# Designing a minibinder against an actinomycete NACHT-domain protein

A tryptophan on one of the target's strands gives this site its character, offering a broad aromatic ring among tyrosines, small hydrophobic residues and charged groups. The target is a putative signal transduction protein with a NACHT domain, from Actinomycetes, and the sequence used may be just one domain of it.

Target sequence: MGTLWWAATPLAVAGMPVTGLALPHAAQLAHQLGARIPTSAEWEWMASGAVRRFPWGDHAPKRGHANLRGLGPGLPTPVRAHAAGRTPDGLWDVGGNVWEWTTAPWRRDRVALLRGGSYNSLAQYAECAHANDVPPGISSPGIGLRPVRDTAPTSPSSGDTP

Starting 68-residue binder: MIRLKEGDIIVDILEMEPTDEKNLYRIRVRFEGKEHNALIYFQEDTAVVIIEDKGALVFPINDFKLNQ

The two are predicted to dock like this:
Amino acid sequence: MGTLWWAATPLAVAGMPVTGLALPHAAQLAHQLGARIPTSAEWEWMASGAVRRFPWGDHAPKRGHANLRGLGPGLPTPVRAHAAGRTPDGLWDVGGNVWEWTTAPWRRDRVALLRGGSYNSLAQYAECAHANDVPPGISSPGIGLRPVRDTAPTSPSSGDTP
Amino acid sequence: MIRLKEGDIIVDILEMEPTDEKNLYRIRVRFEGKEHNALIYFQEDTAVVIIEDKGALVFPINDFKLNQ
């Protein structure tokens, strides 16, 4: 079991990205859903497939790829609004719409990394390799999360009685 | 007043106060014609501006003047 299971969109309620959580609270929520916050390295591999500049490929974003400054309505949109911007694996909204929390466990300064850019971001901030440090205790209506699960056994055959 | 600008995105910093956290400051800003409370976090190459009720914006440090 070395394959990660990714949420197809950022975590959403009623179709809208969940935002406004500091990283510890976002992590707690992911955990309650049987998932976790990805590391920044895991996120980058998901977004780029090791070859792509943007989640959809190497072309600069156009309308329909991502909710970024100049391409969207100037506020978060419902998830799954940008089909042309999917990764080849079918993941939505990896670039734009809302920033996504990631962890950086190799960092001793206890920062988190923001990935993907948001509705207010210029296109370069949606590049798969772009990351920004922030303190994990901040929150923003422009920062959400994309839960990830390990593919380790979670079935009844792998577990003891609850 | 300090103006952060990248492309057509403009944030004017009107006031700045340190917080307990290194590189993190409480600021008042003018953004899109209105004043907001915000935070700014400085990194080596960029600053992240977190505007209350608007989201997080990234600016290259080379593109702004900081009065320290």

Every structure and binding outcome here comes from computation, and nothing has been measured.

At the start, the binder's sixth strand runs past the target's Trp99, Tyr119, Asn120 and Tyr125. Its middle strands face the target's Asn132 to Pro135, and its N-terminal region meets the target's Arg69, Leu122, Gln124 and Tyr125. Each step makes one or more substitutions in the parent sequence, the best design so far, and is compared with that parent.

## The rim and the sixth strand

What does E21Q do? The binder's Glu21 sits in a loop and rests against the target's Pro135. The variant scores far below the parent sequence and is dropped. No reliable pose is predicted for it. Glutamine keeps the shape but removes the charge, so charge may matter here, although the contact with proline does not explain why.

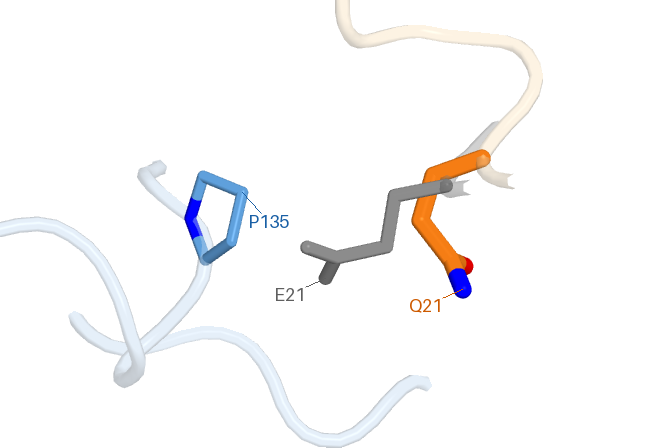
E21Q beside the target's Pro135, laid onto the parent's pose, with the old side chain gray, the new one orange and target residues blue. In every panel, a dashed line is a polar contact in that particular model; the text counts only contacts that most of the models share.

How does K54I fare? Lys54, in the binder's sixth strand, makes a backbone hydrogen bond to the target's Tyr119. The substitution is favored by the calculation and enters the parent sequence. The bond remains, and the binder's Ala56 now touches the target's Ile143. Isoleucine branches at its beta carbon and suits extended backbones, so it may steady this strand.

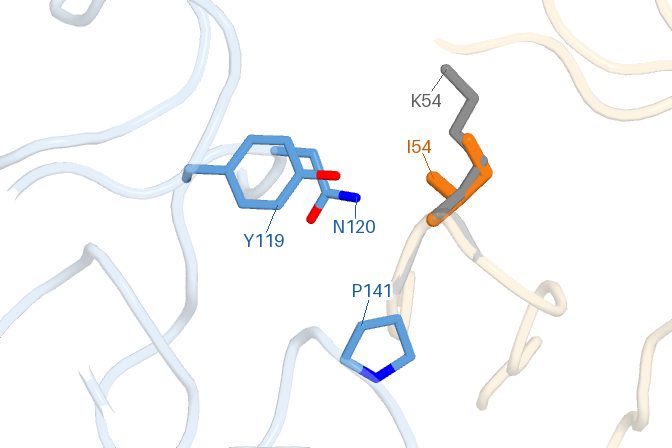
K54I with the target's Tyr119, Asn120 and Pro141.

What follows from I9T? Ile9, in the binder's second strand, lies against the target's Arg69 and Leu122. The variant is inferior by the score and is set aside. Threonine still touches Arg69 and adds a hydrogen bond to it, but lets go of Leu122. The new bond apparently does not make up for the lost packing.

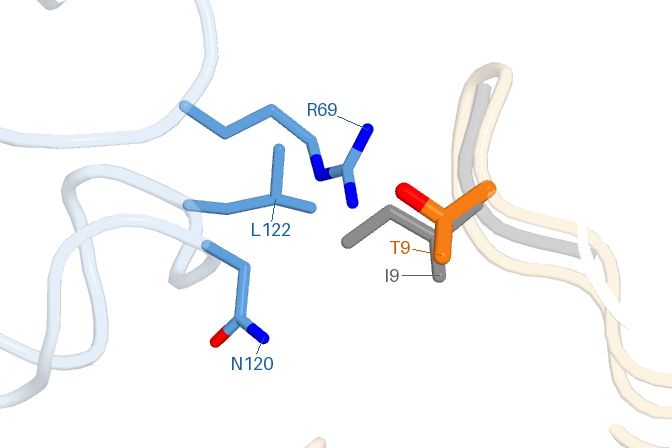
I9T with the target's Arg69, Asn120 and Leu122.

What happens with E6G/L57A/F59K? The binder's Glu6, in the first strand, packs against the target's Leu122 and Tyr125 and hydrogen-bonds to Gln124 and Tyr125. In the binder's sixth strand, Leu57 meets the target's Asn120 and Phe59 grazes Tyr125. The combination is computed to be highly unfavorable, yields no dependable pose and is discarded. Two contacting side chains are cut back and a ring gives way to a charge, so no single substitution can be blamed.

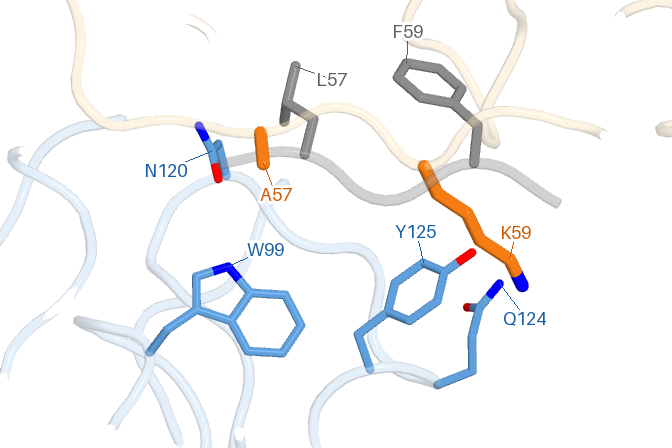
L57A/F59K laid onto the parent's pose, with the target's Trp99, Asn120, Gln124 and Tyr125.

And L24F/A56Q/F59Y? The binder's Leu24, in the third strand, touches the target's Pro135. Its Ala56 makes a backbone hydrogen bond to the target's Trp99 and contacts Ile143, while its Phe59 only brushes Tyr125. The calculation strongly disfavors this set, and the parent stays. The model cannot place the variant with confidence. A polar glutamine may suit the hydrophobic surroundings of Trp99 poorly, but the other two substitutions could also be responsible.

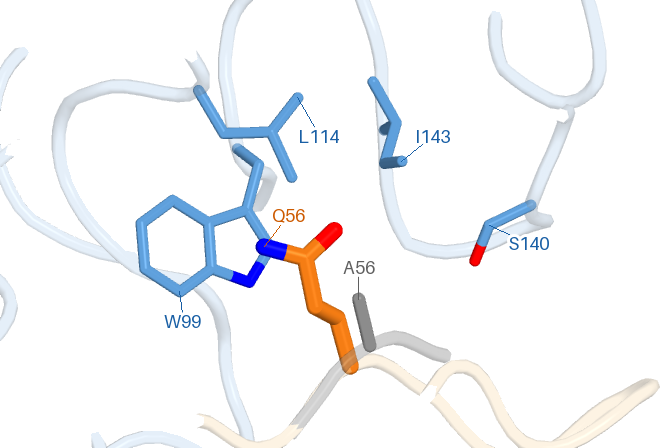
A56Q laid onto the parent's pose, with the target's Trp99, Leu114, Ser140 and Ile143.

## Side chains around the site

What comes of I9V? The binder's Ile9 spans the target's Arg69 and Leu122. The variant scores about level with the parent sequence and is not adopted. Valine keeps both contacts, and the binder's Asp8 gains a backbone hydrogen bond to Arg69. Isoleucine's extra carbon seems dispensable.

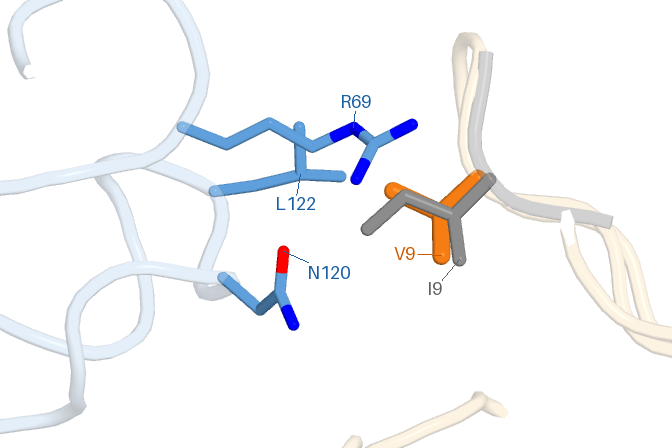
I9V with the target's Arg69, Asn120 and Leu122.

How does E6Y/L24A/Q43S compare? The binder's Glu6 engages the target's Leu122, Gln124 and Tyr125, and its Leu24 meets Pro135. Its loop residue Gln43 lies against the target's Asn132 and Asp133, hydrogen-bonding to the former and to the backbone of the latter. The variant is far inferior by the score and is rejected. Its pose is uncertain, and with three contact points altered together, the cause cannot be assigned.

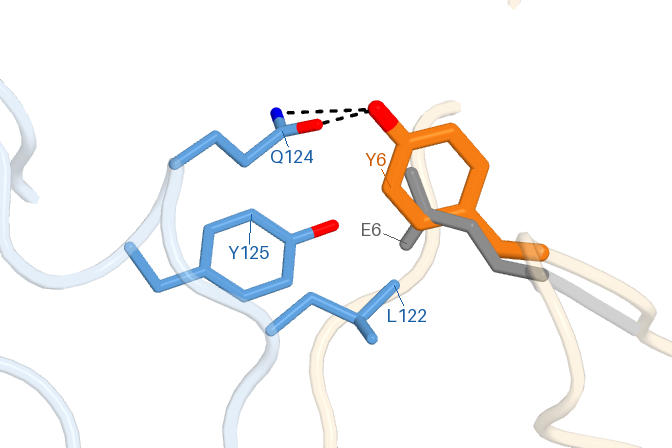
E6Y with the target's Leu122, Gln124 and Tyr125.

What does Q43R bring? The binder's Gln43 hydrogen-bonds to the target's Asn132 and the backbone of Asp133. The calculation has no real preference, so glutamine stays. Arginine forms salt bridges with the target's Asp109 and Asp133, and the binder's Val58 gains a backbone hydrogen bond to Tyr125. However, arginine sits near the target's like-charged Arg107, and the binder's positions 43, 46 and 48 all lose hold of Asn132. Gains and losses plausibly cancel.

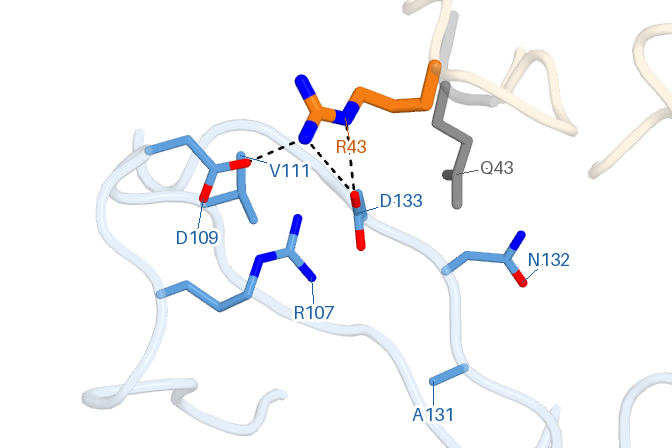
Q43R with the target's Arg107, Asp109, Asn132 and Asp133.

What is the effect of A56S? The binder's Ala56 bonds through its backbone to the target's Trp99 and touches Ile143. The calculation disfavors it by a wide margin, and alanine remains. No trustworthy pose emerges. Serine adds only a hydroxyl, which suggests that a polar group is costly in this hydrophobic spot, where it may shed water without finding a partner.

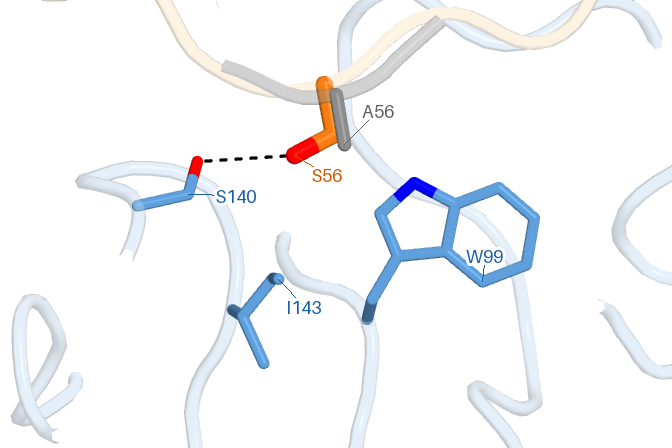
A56S with the target's Trp99, Ser140 and Ile143.

Where does I9N land? The binder's Ile9 contacts the target's Arg69 and Leu122. The result is essentially a tie by the score, leaving the parent unchanged. Asparagine loses Leu122 but hydrogen-bonds to both Arg69 and the backbone of the target's Asn120. The binder's Asp8 trades its salt bridge with Arg69 for a backbone hydrogen bond. The bond to Asn120, which threonine lacks, may be what offsets the lost packing.

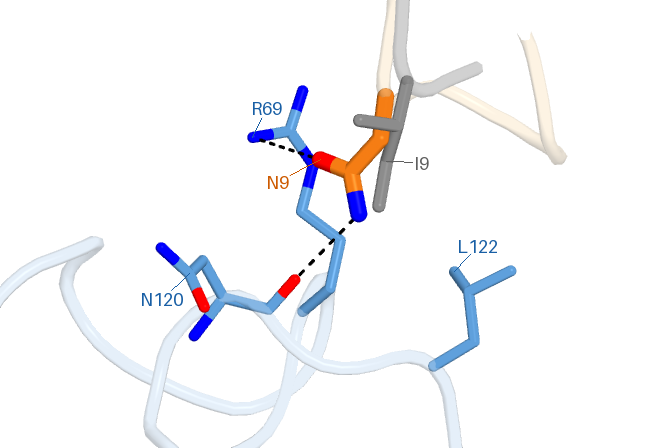
I9N with the target's Arg69, Asn120 and Leu122.

What about Y41M? Tyr41, in the binder's fourth strand, covers the target's Asp133, Val134 and Pro135. The variant falls far below the parent in score and is not kept. The prediction gives it no secure placement. A flat, rigid ring can lie across several residues and stack against proline, which a flexible methionine probably cannot reproduce.

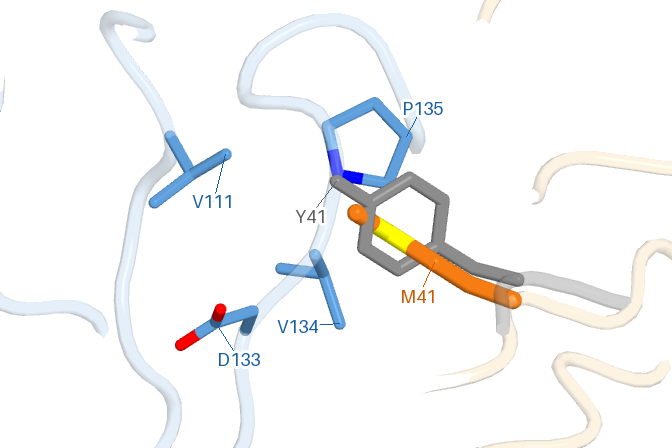
Y41M with the target's Val111, Asp133, Val134 and Pro135.

How does E21K turn out? The binder's Glu21 leans on the target's Pro135. This substitution is computed to be strongly unfavorable and is dropped. As with glutamine, no convincing pose results. Both replacements remove the negative charge, which hints at an electrostatic role, although Glu21 shows no salt bridge to the target.

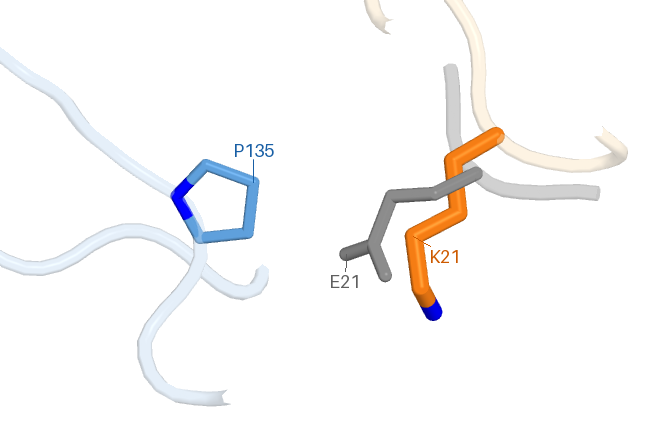
E21K beside the target's Pro135.

## The central strands and their flanks

What results from I9V/V48S/A56L? The binder's Ile9 touches the target's Arg69 and Leu122. Its Val48, in the fifth strand, meets the target's Asn132 and Val134, and its Ala56 meets Trp99 and Ile143. The combination is superior by the score and becomes the parent sequence.

Leu56 keeps the backbone bond to Trp99 and now packs against that residue instead of Ile143. Ser48 hydrogen-bonds to Asn132, while the binder's Thr46 stops doing so. Val9 retains both contacts. Elsewhere in the binder, Asp8 gains a backbone bond to Arg69, Gln43 bonds to Asp133 itself in place of its backbone, and Leu24 leaves Pro135. Since I9V alone is neutral, the gain probably involves Leu56, Ser48 or both, but neither is tested alone.

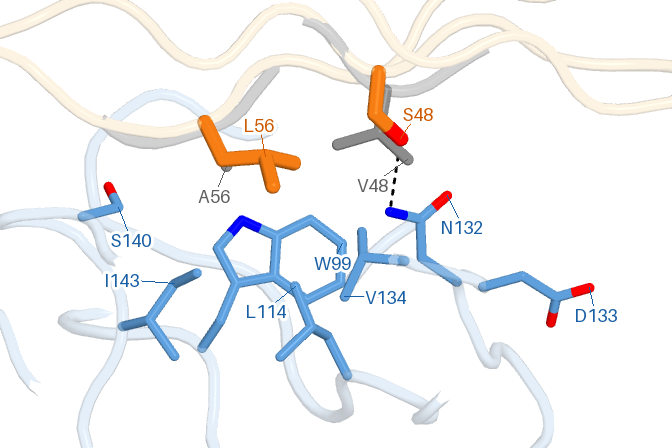
A56L and V48S with the target's Trp99, Asn132, Val134 and Ile143.

What does E21F change? The binder's Glu21 still rests on the target's Pro135. The variant scores below the parent sequence, so glutamate stays. Phenylalanine reaches both Pro135 and Pro136, and the binder's Leu24 returns to Pro135, while its Asp8 loses the backbone bond to Arg69. Extra packing brings no net benefit, consistent again with a role for the negative charge.

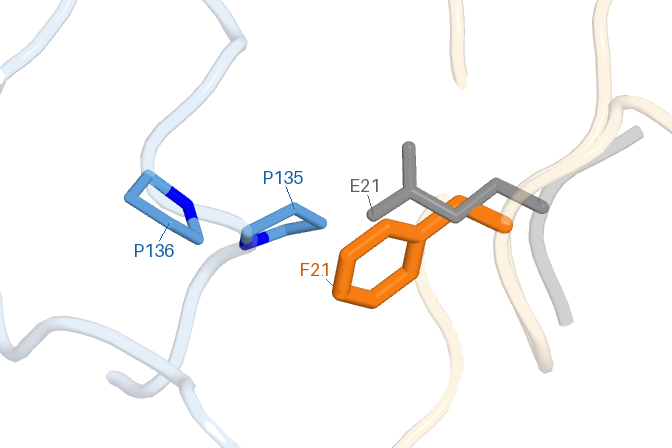
E21F with the target's Pro135 and Pro136.

How does E6R perform? The binder's Glu6 packs against the target's Leu122 and Tyr125 and hydrogen-bonds to Gln124 and Tyr125. The substitution is heavily disfavored by the calculation and is discarded. Arginine keeps only the Leu122 contact. The binder also loses the backbone bonds from Asp8 to Arg69 and from Leu56 to Trp99, along with Val9's contact with Leu122. Glutamate accepts hydrogen bonds whereas arginine's side chain donates them, and losing this anchor seems to loosen the wider interface.

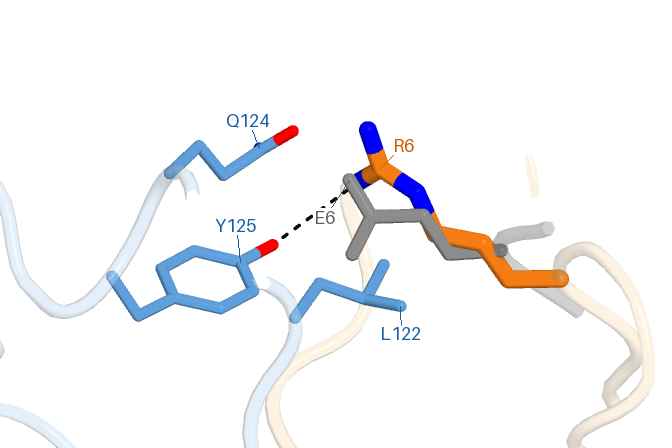
E6R with the target's Leu122, Gln124 and Tyr125.

What does I54V do? The binder's Ile54 holds a backbone hydrogen bond to the target's Tyr119. The change is computed to be roughly neutral, and isoleucine is retained. Valine preserves the bond and is also beta-branched, fitting the idea that this position mainly supports the strand's shape.

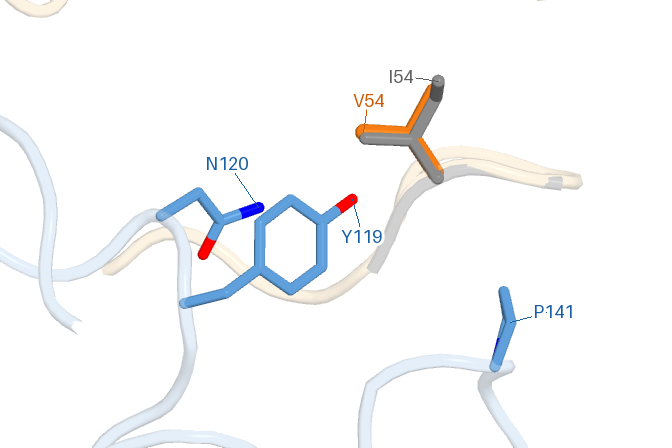
I54V with the target's Tyr119, Asn120 and Pro141.

How does Q43R fare in the present parent sequence? The binder's Gln43 now touches and hydrogen-bonds to the target's Asp133, with no contact to Asn132. The variant scores above the parent and is carried forward. Arginine again forms salt bridges with the target's Asp109 and Asp133, still close to Arg107, but this time no contacts are lost elsewhere. With the binder's Ser48 holding Asn132, the salt bridges probably come without the earlier cost. A substitution that is neutral in one background can therefore be worth retesting in another.

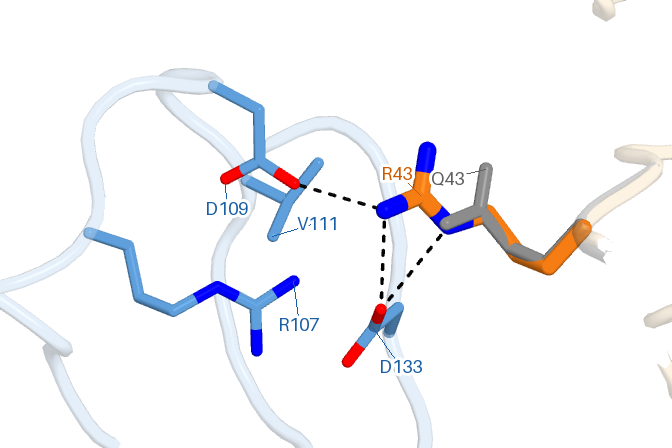
Q43R with the target's Arg107, Asp109, Val111 and Asp133.

What is the result of E52D? Glu52 lies in a binder loop and has no lasting contact with the target. The two sequences score about the same, and glutamate is kept. Aspartate also stays clear of the target and carries the same charge, so the interface is presumably little affected.

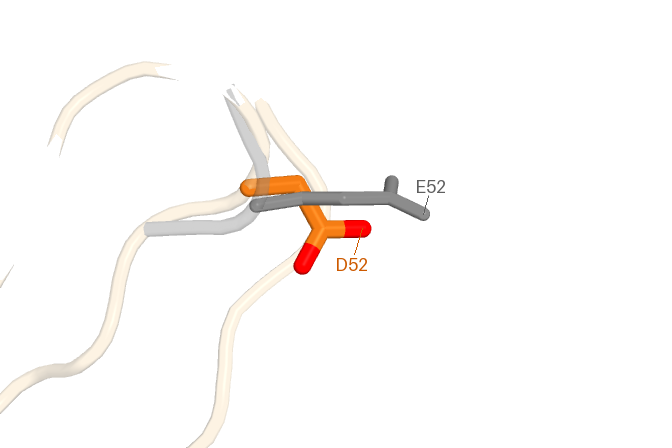
E52D, with no target residue near enough to draw.

## What the target wants from a binder

The best design carries I9V/Q43R/V48S/K54I/A56L. It scores far above the starting binder, and its interface is predicted with confidence.

Final sequence: MIRLKEGDVIVDILEMEPTDEKNLYRIRVRFEGKEHNALIYFREDTASVIIEDIGLLVFPINDFKLNQ

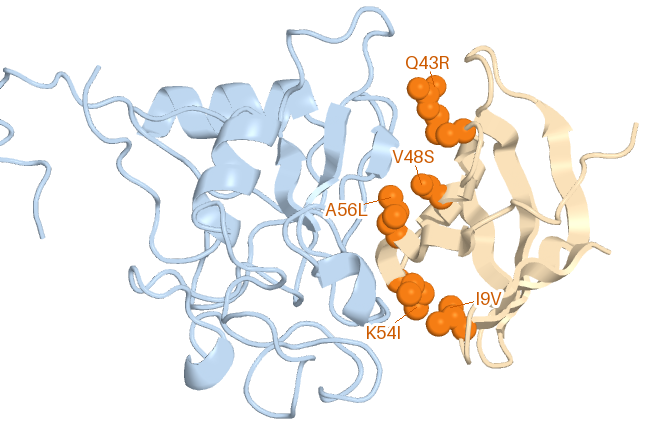
The final complex, with the target pale blue, the binder pale orange and side chains that differ from the start shown as orange spheres.

The predictions favor a binder strand that makes backbone hydrogen bonds from positions 54, 56 and 58 to the target's Tyr119, Trp99 and Tyr125. They favor isoleucine or valine at 54 and a nonpolar side chain at 56, where the best design sets leucine against Trp99. The binder's Leu57 and Val58 supply further packing.

On one flank, the predictions favor the binder's Tyr41 across the target's Asp133 to Pro135. They also favor Arg43 between the target's Asp109 and Asp133, in a background where the binder's Ser48 bonds to Asn132. Glutamate is preferred at binder position 21, for reasons the contacts leave open.

On the other flank, they favor the binder's Glu6 bonding to the target's Gln124 and Tyr125. Position 9 accepts isoleucine, valine or asparagine. In the best design, the binder's Asp8 and Glu32 both form salt bridges with the target's Arg69.

The calculations argue against arginine at binder position 6, threonine at 9, methionine at 41, serine at 56, and glutamine, lysine or phenylalanine at 21.